Student: The target is a bacterial DUF3794 domain-containing protein, with this sequence: MKCEPKTPKEILGAEKVIFAFGSWPCFHDAEVISFSAERELPVRKGATTARLAVHVREYETVGEGTVDYDIKETKSVLIRFLFTGACDFEISDFNLQNVIDSIEISQVDADEPANLKVDIEPIWGFGGSLRCEVIEIESVEVLPIECV

The starting minibinder is: SKLRRQRRQAEWLVRVPLRELRRAVANGDYEQEPMLPYMRYLRRQARELLEDLEDALEDPEVSGDEKGEVRQNIVQVRVFLAALAPLIEAVEAQ

Predicted starting complex, target first:
Amino acid sequence: MKCEPKTPKEILGAEKVIFAFGSWPCFHDAEVISFSAERELPVRKGATTARLAVHVREYETVGEGTVDYDIKETKSVLIRFLFTGACDFEISDFNLQNVIDSIEISQVDADEPANLKVDIEPIWGFGGSLRCEVIEIESVEVLPIECV
Amino acid sequence: SKLRRQRRQAEWLVRVPLRELRRAVANGDYEQEPMLPYMRYLRRQARELLEDLEDALEDPEVSGDEKGEVRQNIVQVRVFLAALAPLIEAVEAQ
């Protein structure tokens, strides 16, 4: 199944991801590798940051409708998100299998600095939501494809 | 929404983790202790999903067309469990 993803204007550094994929990828079936949140001291002045590492694979079908049907991995990319000014975490179920159905980014009430909302809908394991001021692509790492 | 998530869960299991686990066992990677806990975790999750899917077949709120899809998903989960069992046994035999 292929999504029709649009390049999100809210994400700084999105071009790093577009460079790896040719377009903004659909995060359906992506796997969550890590999630972390960190506060700095002193607490009254410290900002909270969060990081999310997601493994995105792409596939194509070979021999569709034949006995030689197979699915061939064509891309393997690790994307690291950085969320700055993060708050209102509702995060659960980080486990031994973490598979994303979708990632949605929306703007919420503009009366506050943390006016971006990130919603992660799970298929398996990790999911939830957070709010933040800035969403940035911290890094994109193209990984070797396992051919066997 | 719940049936859609369950369908996606079943489709994922047969498509991705089974292929990776077969490759790891074939390559002799059973010295990795996390592999067995991961395989047992997947077995437990698949068994729980199977129970939920079987309950959906008896749910009067689920339509006949939806039950047809549920039956296909049950087959997928059973195939996964049947394929996973010998892989677990191979690793446990170490």

Where do they meet?

Tutor: The site includes the target's hydrophobic I123 and W124, the stretch from N95 to V99, acidic D29, E31 and D101, and a flank with R57, Y59, D70 and I71. The binder presents its first two helices. All structures and binding effects here are predicted from computer models, with nothing measured.

Student: Taking that binder as the parent sequence, does R8->H compromise binding?

Tutor: No, it's a predicted improvement. In the first helix, R8 lies against the target's H28 and I123 and forms a salt bridge with D101. Histidine keeps the packing and gives up the bridge. A compact ring may suit this spot, though the contacts alone don't explain the gain. This becomes the parent sequence.

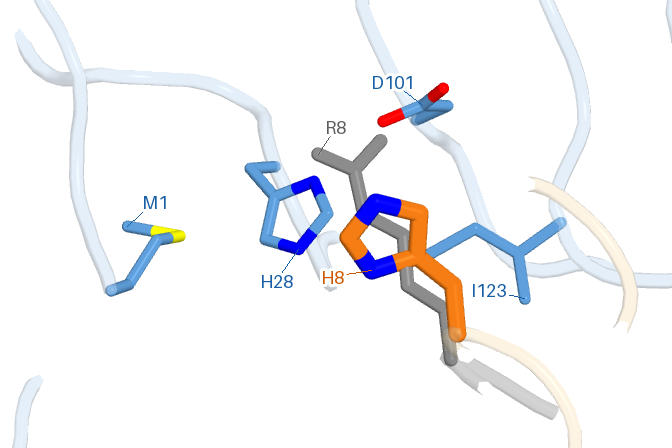
R8->H near the target's H28, D101 and I123, with the old side chain gray, the new one orange and target residues blue. Here and below, any dashes link polar atoms that lie close in one sampled model; some don't hold up in repeat predictions, and the text doesn't count them.

Student: Can you tell me whether E20->Q improves or worsens binding?

Tutor: It worsens it in the model. E20, in the first helix, forms a salt bridge with the target's R57, which neutral glutamine only grazes. The binder's R19 picks up a bridge to the target's D70, but that apparently doesn't make up for the lost charge pair. E20 stays.

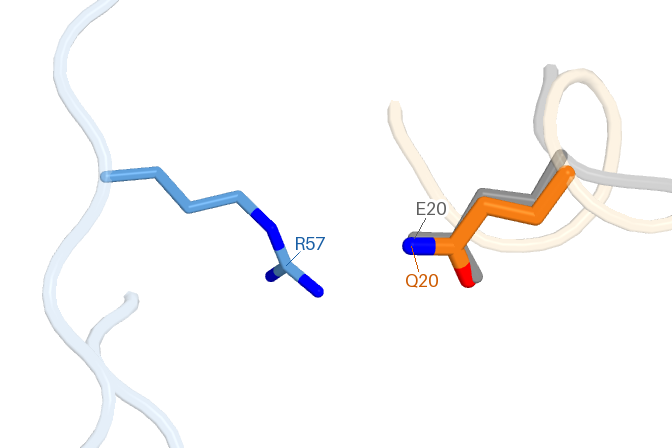
E20->Q beside the target's R57.

Student: Would you keep the Q9->E + L13->R + Y41->F variant or drop it?

Tutor: Drop it; predicted binding suffers badly. In the parent sequence, Q9 hydrogen-bonds to the backbone of the target's I123, Q9 and L13 rest against W124, and Y41, in the second helix, lies along N95, L96 and Q97. The variant has no reliable modelled placement. New charges beside a hydrophobic patch could be responsible, but no single substitution can be blamed.

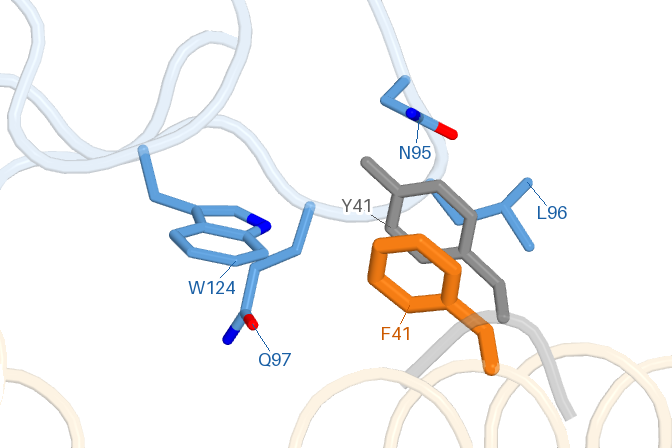
The Y41->F part of the variant, with the target's N95, L96, Q97 and W124.

Student: Suppose someone swapped in R5->Y. Would that be an upgrade?

Tutor: No, the prediction is a large downgrade. Early in the first helix, R5 hydrogen-bonds to the backbone of the target's I123. With tyrosine, the model can't place the binder with confidence. Perhaps a rigid ring can't reach the backbone as a long, flexible arginine does. R5 stays.

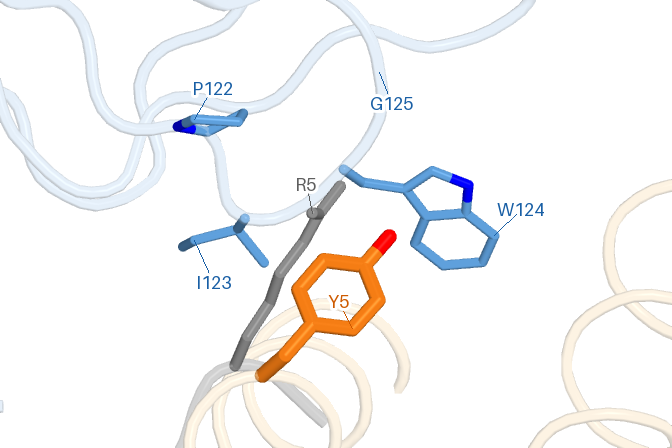
R5->Y near the target's P122, I123, W124 and G125.

Student: Were the binder to carry R15->E, how would it fare?

Tutor: Likely far worse than the parent sequence, by prediction. R15, midway along the first helix, forms a salt bridge with the target's D29. Glutamate puts a negative charge close to that aspartate, presumably turning attraction into repulsion. We keep R15.

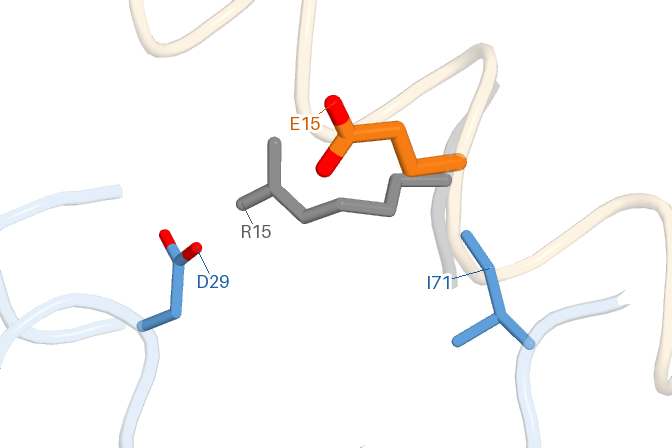
R15->E with the target's D29 and I71.

Student: Should the Q9->M variant bind worse than the parent sequence?

Tutor: No, it's expected to bind about the same. Methionine loses glutamine's hydrogen bond to the target's I123 backbone, but still nestles against I123 and W124 and keeps its own backbone bond to W124. The binder's L42 also meets the target's Q97. Hydrophobic contact may offset the missing bond. Without a gain, Q9 stays.

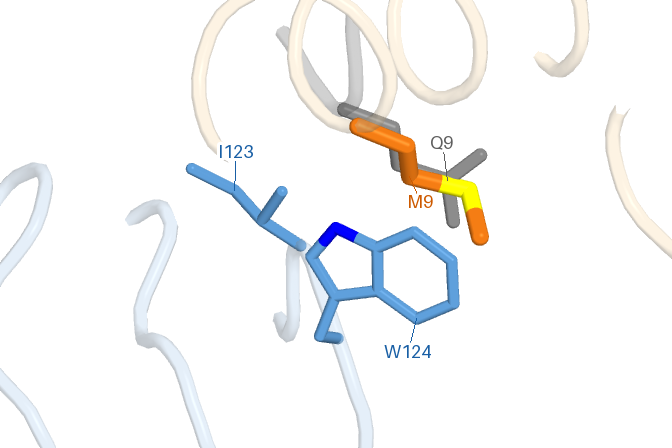
Q9->M beside the target's I123 and W124.

Student: Does R19->H compromise binding relative to the parent sequence?

Tutor: No, the model shows an improvement. R19, in the first helix, only brushes the target's Y59 and I71. Histidine hydrogen-bonds to D70 and the backbone of I71, while the binder's L42 gains contact with the target's Q97. The shorter side chain seems to put its polar atoms at a more useful distance. H19 joins H8 in the parent sequence.

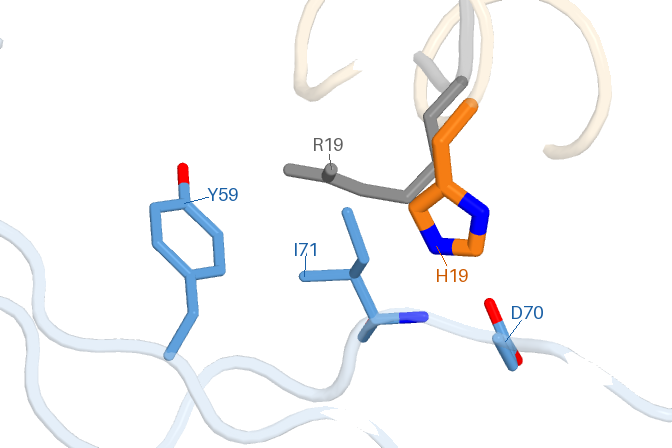
R19->H with the target's Y59, D70 and I71.

Student: Does Y41->W improve or worsen binding?

Tutor: It worsens predicted binding sharply. Like tyrosine, tryptophan lies along the target's N95, L96 and Q97, and it adds a hydrogen bond to N95. Elsewhere, the binder's Y38 takes over from W12 in bonding to the target's Q97, and Q9 loses its backbone bond to the target's W124. The bigger ring may nudge the binder out of position, though these shifts hardly explain so large a drop. Y41 stays.

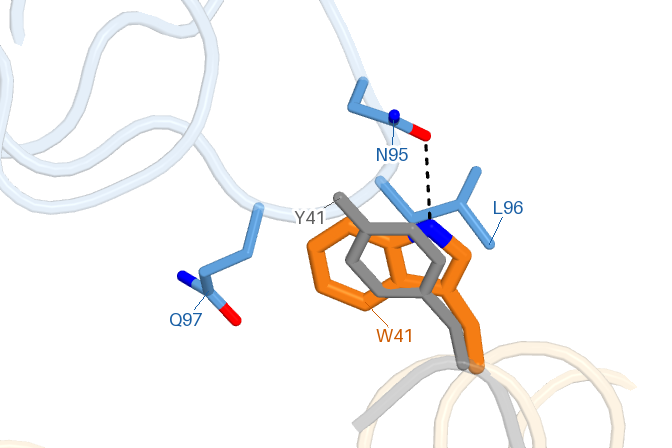
Y41->W beside the target's N95, L96 and Q97.

Student: Would you keep or drop V16->I + P17->L + E31->D?

Tutor: Keep it; modelled binding improves. In the first helix, V16 touches the target's Y59, and the larger isoleucine reaches I71 as well. Position 17 only skims the target's Q97 either way, though replacing proline generally favors a helix. The binder's residue 31, in a loop, makes no lasting contact before or after. Meanwhile, the binder's R15 leaves the target's D29 for a salt bridge with E64 and hydrogen bonds with Y69. The credit can't be divided, and all three substitutions enter the parent sequence.

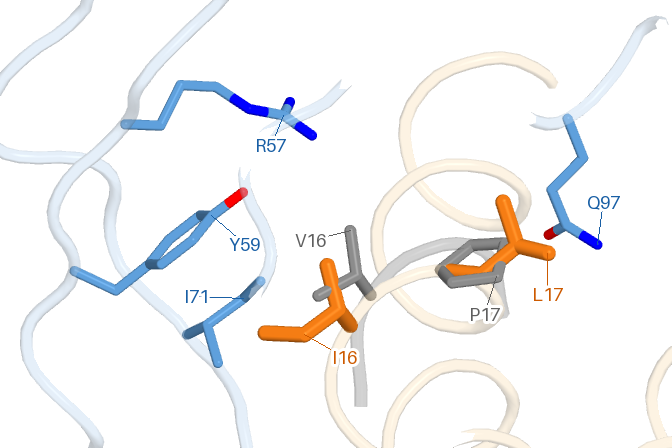
V16->I + P17->L near the target's R57, Y59, I71 and Q97.

Student: Would swapping in Q45->E be an upgrade?

Tutor: No, the prediction is more of a wash. Q45, in the second helix, leans against the target's W124, and glutamate does likewise. Their shapes are nearly identical, which suggests that fit matters more than charge here. Q45 stays.

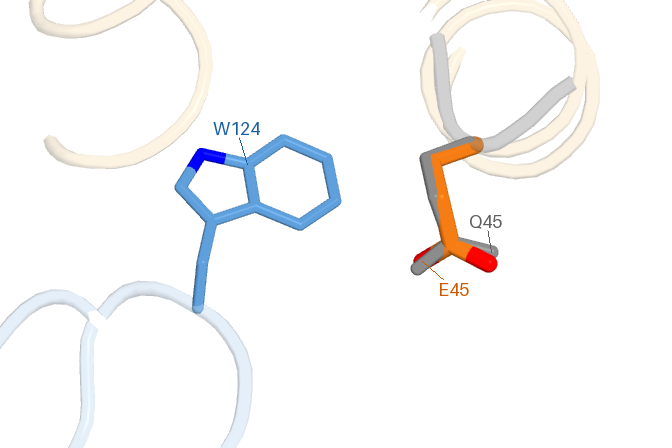
Q45->E beside the target's W124.

Student: With R15 now facing different partners, how would R15->E fare against the current parent sequence?

Tutor: Likely worse, the model says. Arginine pairs with the target's E64, and both lies against and hydrogen-bonds to Y69. Glutamate loses these interactions and merely grazes Y69 and I71, although the binder's H19 gains contact with I71. Whether it faces the target's D29 or E64, this position seems to favor a positive charge. R15 stays.

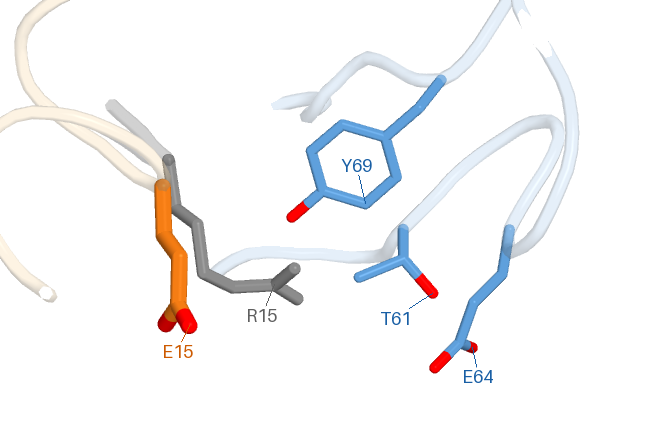
R15->E with the target's T61, E64 and Y69.

Student: Should the L42->M variant bind worse than the parent sequence?

Tutor: No, it's predicted to bind better. L42, in the second helix, touches the target's Q97, and the longer, more flexible methionine also reaches W124. That extra hydrophobic contact plausibly helps. Nearby, the binder's Y38 leaves the target's L96 and replaces W12 as the hydrogen-bond partner of Q97, while the binder's R5 settles against the target's P122. M42 goes into the parent sequence.

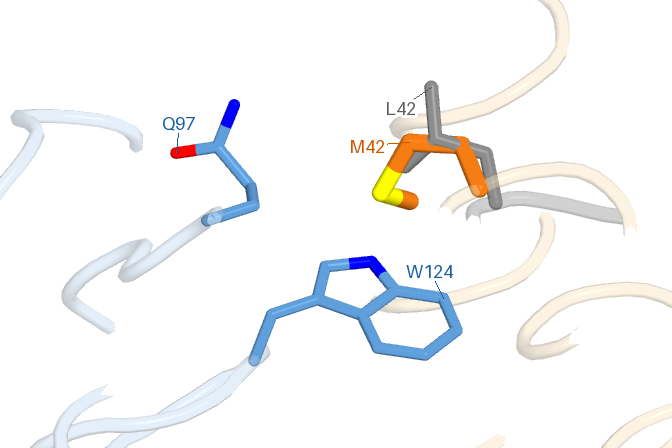
L42->M with the target's Q97 and W124.

Student: Does Q45->F compromise binding?

Tutor: Yes, severely, according to the prediction. Phenylalanine touches the target's W124 as glutamine does, but the binder's R5 loses its hold on the target's P122 and I123, including the hydrogen bond. The binder's H8 gains bonds to the target's H28 and D29, apparently without compensating. Since glutamate is tolerated here, the ring's bulk may be shifting the binder. We keep Q45.

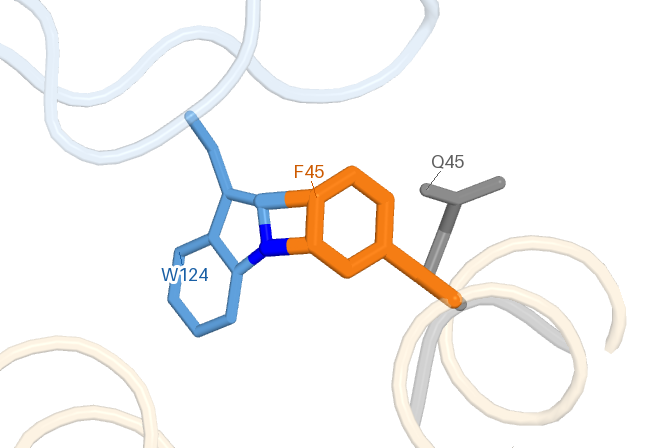
Q45->F beside the target's W124.

Student: Can you tell me whether Y41->F on its own improves or worsens binding?

Tutor: Neither; it looks neutral in the model. Both rings rest on the target's N95 and L96, so the hydroxyl seems dispensable. Set beside the tryptophan variant, this suggests that ring size is what counts. It also points suspicion in the earlier combination toward Q9->E or L13->R, although the parent sequence has since changed. Y41 stays.

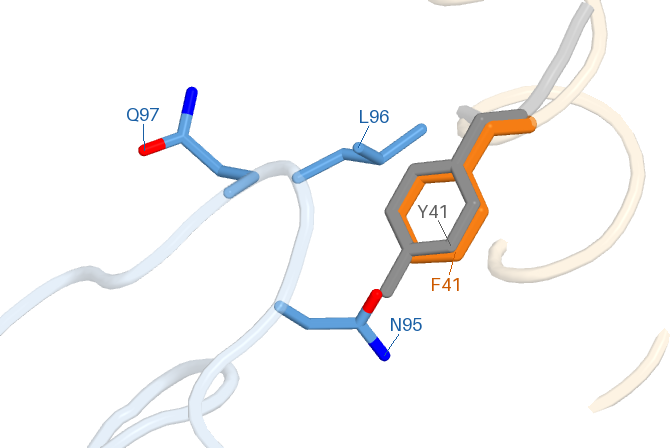
Y41->F with the target's N95, L96 and Q97.

Student: Would you keep the W12->Y variant or drop it?

Tutor: Drop it; computed binding suffers. W12, in the first helix, spans the target's D29, Q97, V99 and W124. Tyrosine keeps D29 and V99 and adds a hydrogen bond to the target's E31, but no longer reaches Q97 or W124. The breadth of tryptophan's ring system seems worth more than that new bond.

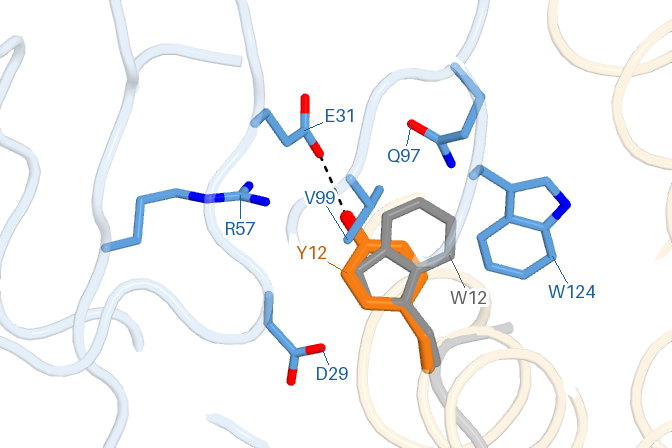
W12->Y among the target's D29, E31, Q97, V99 and W124.

Student: Suppose someone swapped in R7->E. Is that an upgrade?

Tutor: No, it's predicted to be a wash. Position 7 is in the first helix, but neither side chain makes sustained contact with the target, which probably explains why reversing the charge matters so little. The binder's R5 slips off the target's P122 at no evident cost. The parent sequence is unchanged.

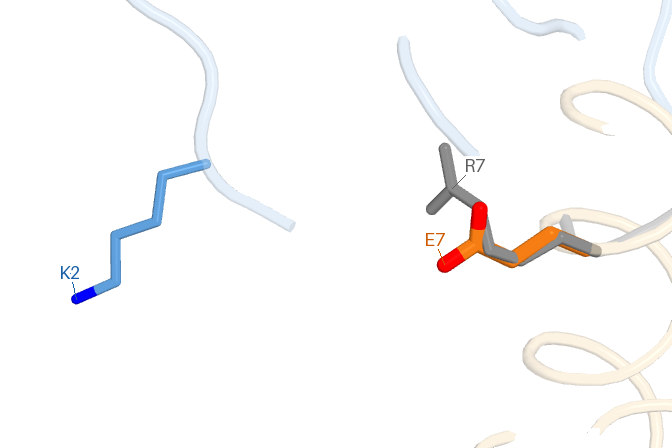
R7->E with the target's K2.

Student: Were the binder to carry Q9->D, how would it fare?

Tutor: It's expected to fare far worse than the parent sequence. Aspartate still touches the target's I123 and W124 but loses the bond to the I123 backbone, and the binder's R15 loses its hydrogen bonds to the target's Y69. Methionine also lacks the I123 bond and is tolerated, so the likelier problem is a short, charged side chain against a hydrophobic surface. That would fit the combination containing Q9->E too. Q9 stays.

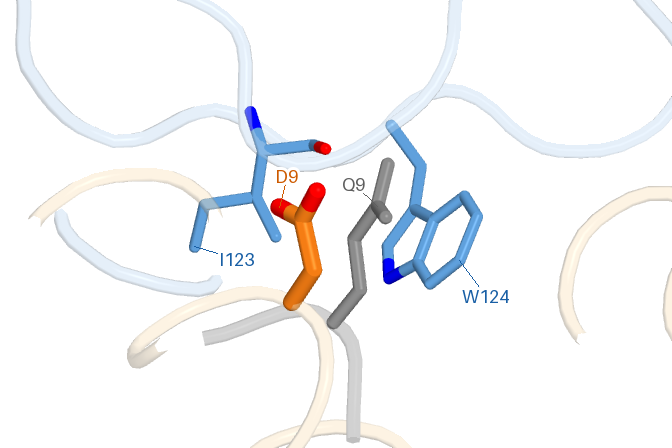
Q9->D beside the target's I123 and W124.

Student: Should the L49->A variant bind worse than the parent sequence?

Tutor: Yes, it's predicted to bind worse. L49, in the second helix, sits against the target's W124, which alanine scarcely reaches. The binder's R5 also leaves the target's P122, but it does that in the neutral R7->E variant too, so lost hydrophobic cover on W124 is the more plausible cause. L49 stays.

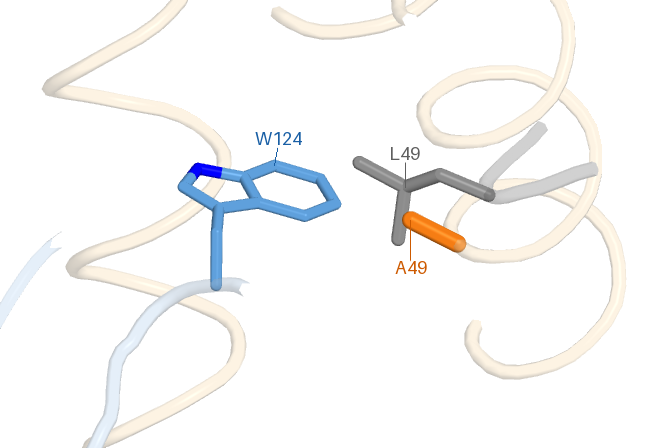
L49->A beside the target's W124.

Student: Which design is best overall?

Tutor: The one carrying R8->H + V16->I + P17->L + R19->H + E31->D + L42->M. It's predicted to bind far better than the start, with a confidently modelled interface. Its sequence is: SKLRRQRHQAEWLVRILLHELRRAVANGDYDQEPMLPYMRYMRRQARELLEDLEDALEDPEVSGDEKGEVRQNIVQVRVFLAALAPLIEAVEAQ

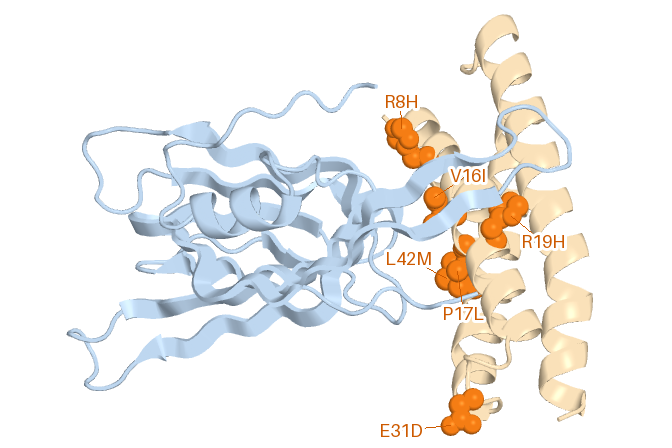
The whole final complex, with the target pale blue, the binder pale orange and the side chains that differ from the start as orange spheres.

Student: So what does this target want from a binder?

Tutor: The predictions favor a close-fitting surround for the target's W124, supplied by the binder's Q9, W12, L13, M42, Q45 and L49. That means a broad aromatic at 12, a long, flexible hydrophobic residue at 42, and leucine over alanine at 49. Position 9 accepts glutamine or methionine, position 45 glutamine or glutamate, and position 41 tyrosine or phenylalanine against the target's N95 and L96.

Along the first helix, they favor arginine at 5 for the target's I123 backbone, histidine at 8 against H28 and I123, arginine at 15 for E64 and Y69, histidine at 19 for D70, and glutamate at 20 for R57. Isoleucine at 16 fits against the target's Y59 and I71, though its own contribution isn't isolated.

They disfavor acidic residues at binder positions 9 and 15, removing the charge at 20, shrinking 12 or 49, and introducing tyrosine at 5, tryptophan at 41 or phenylalanine at 45. An added hydrogen bond or a larger ring is no guarantee of better predicted binding when the surrounding contacts give way.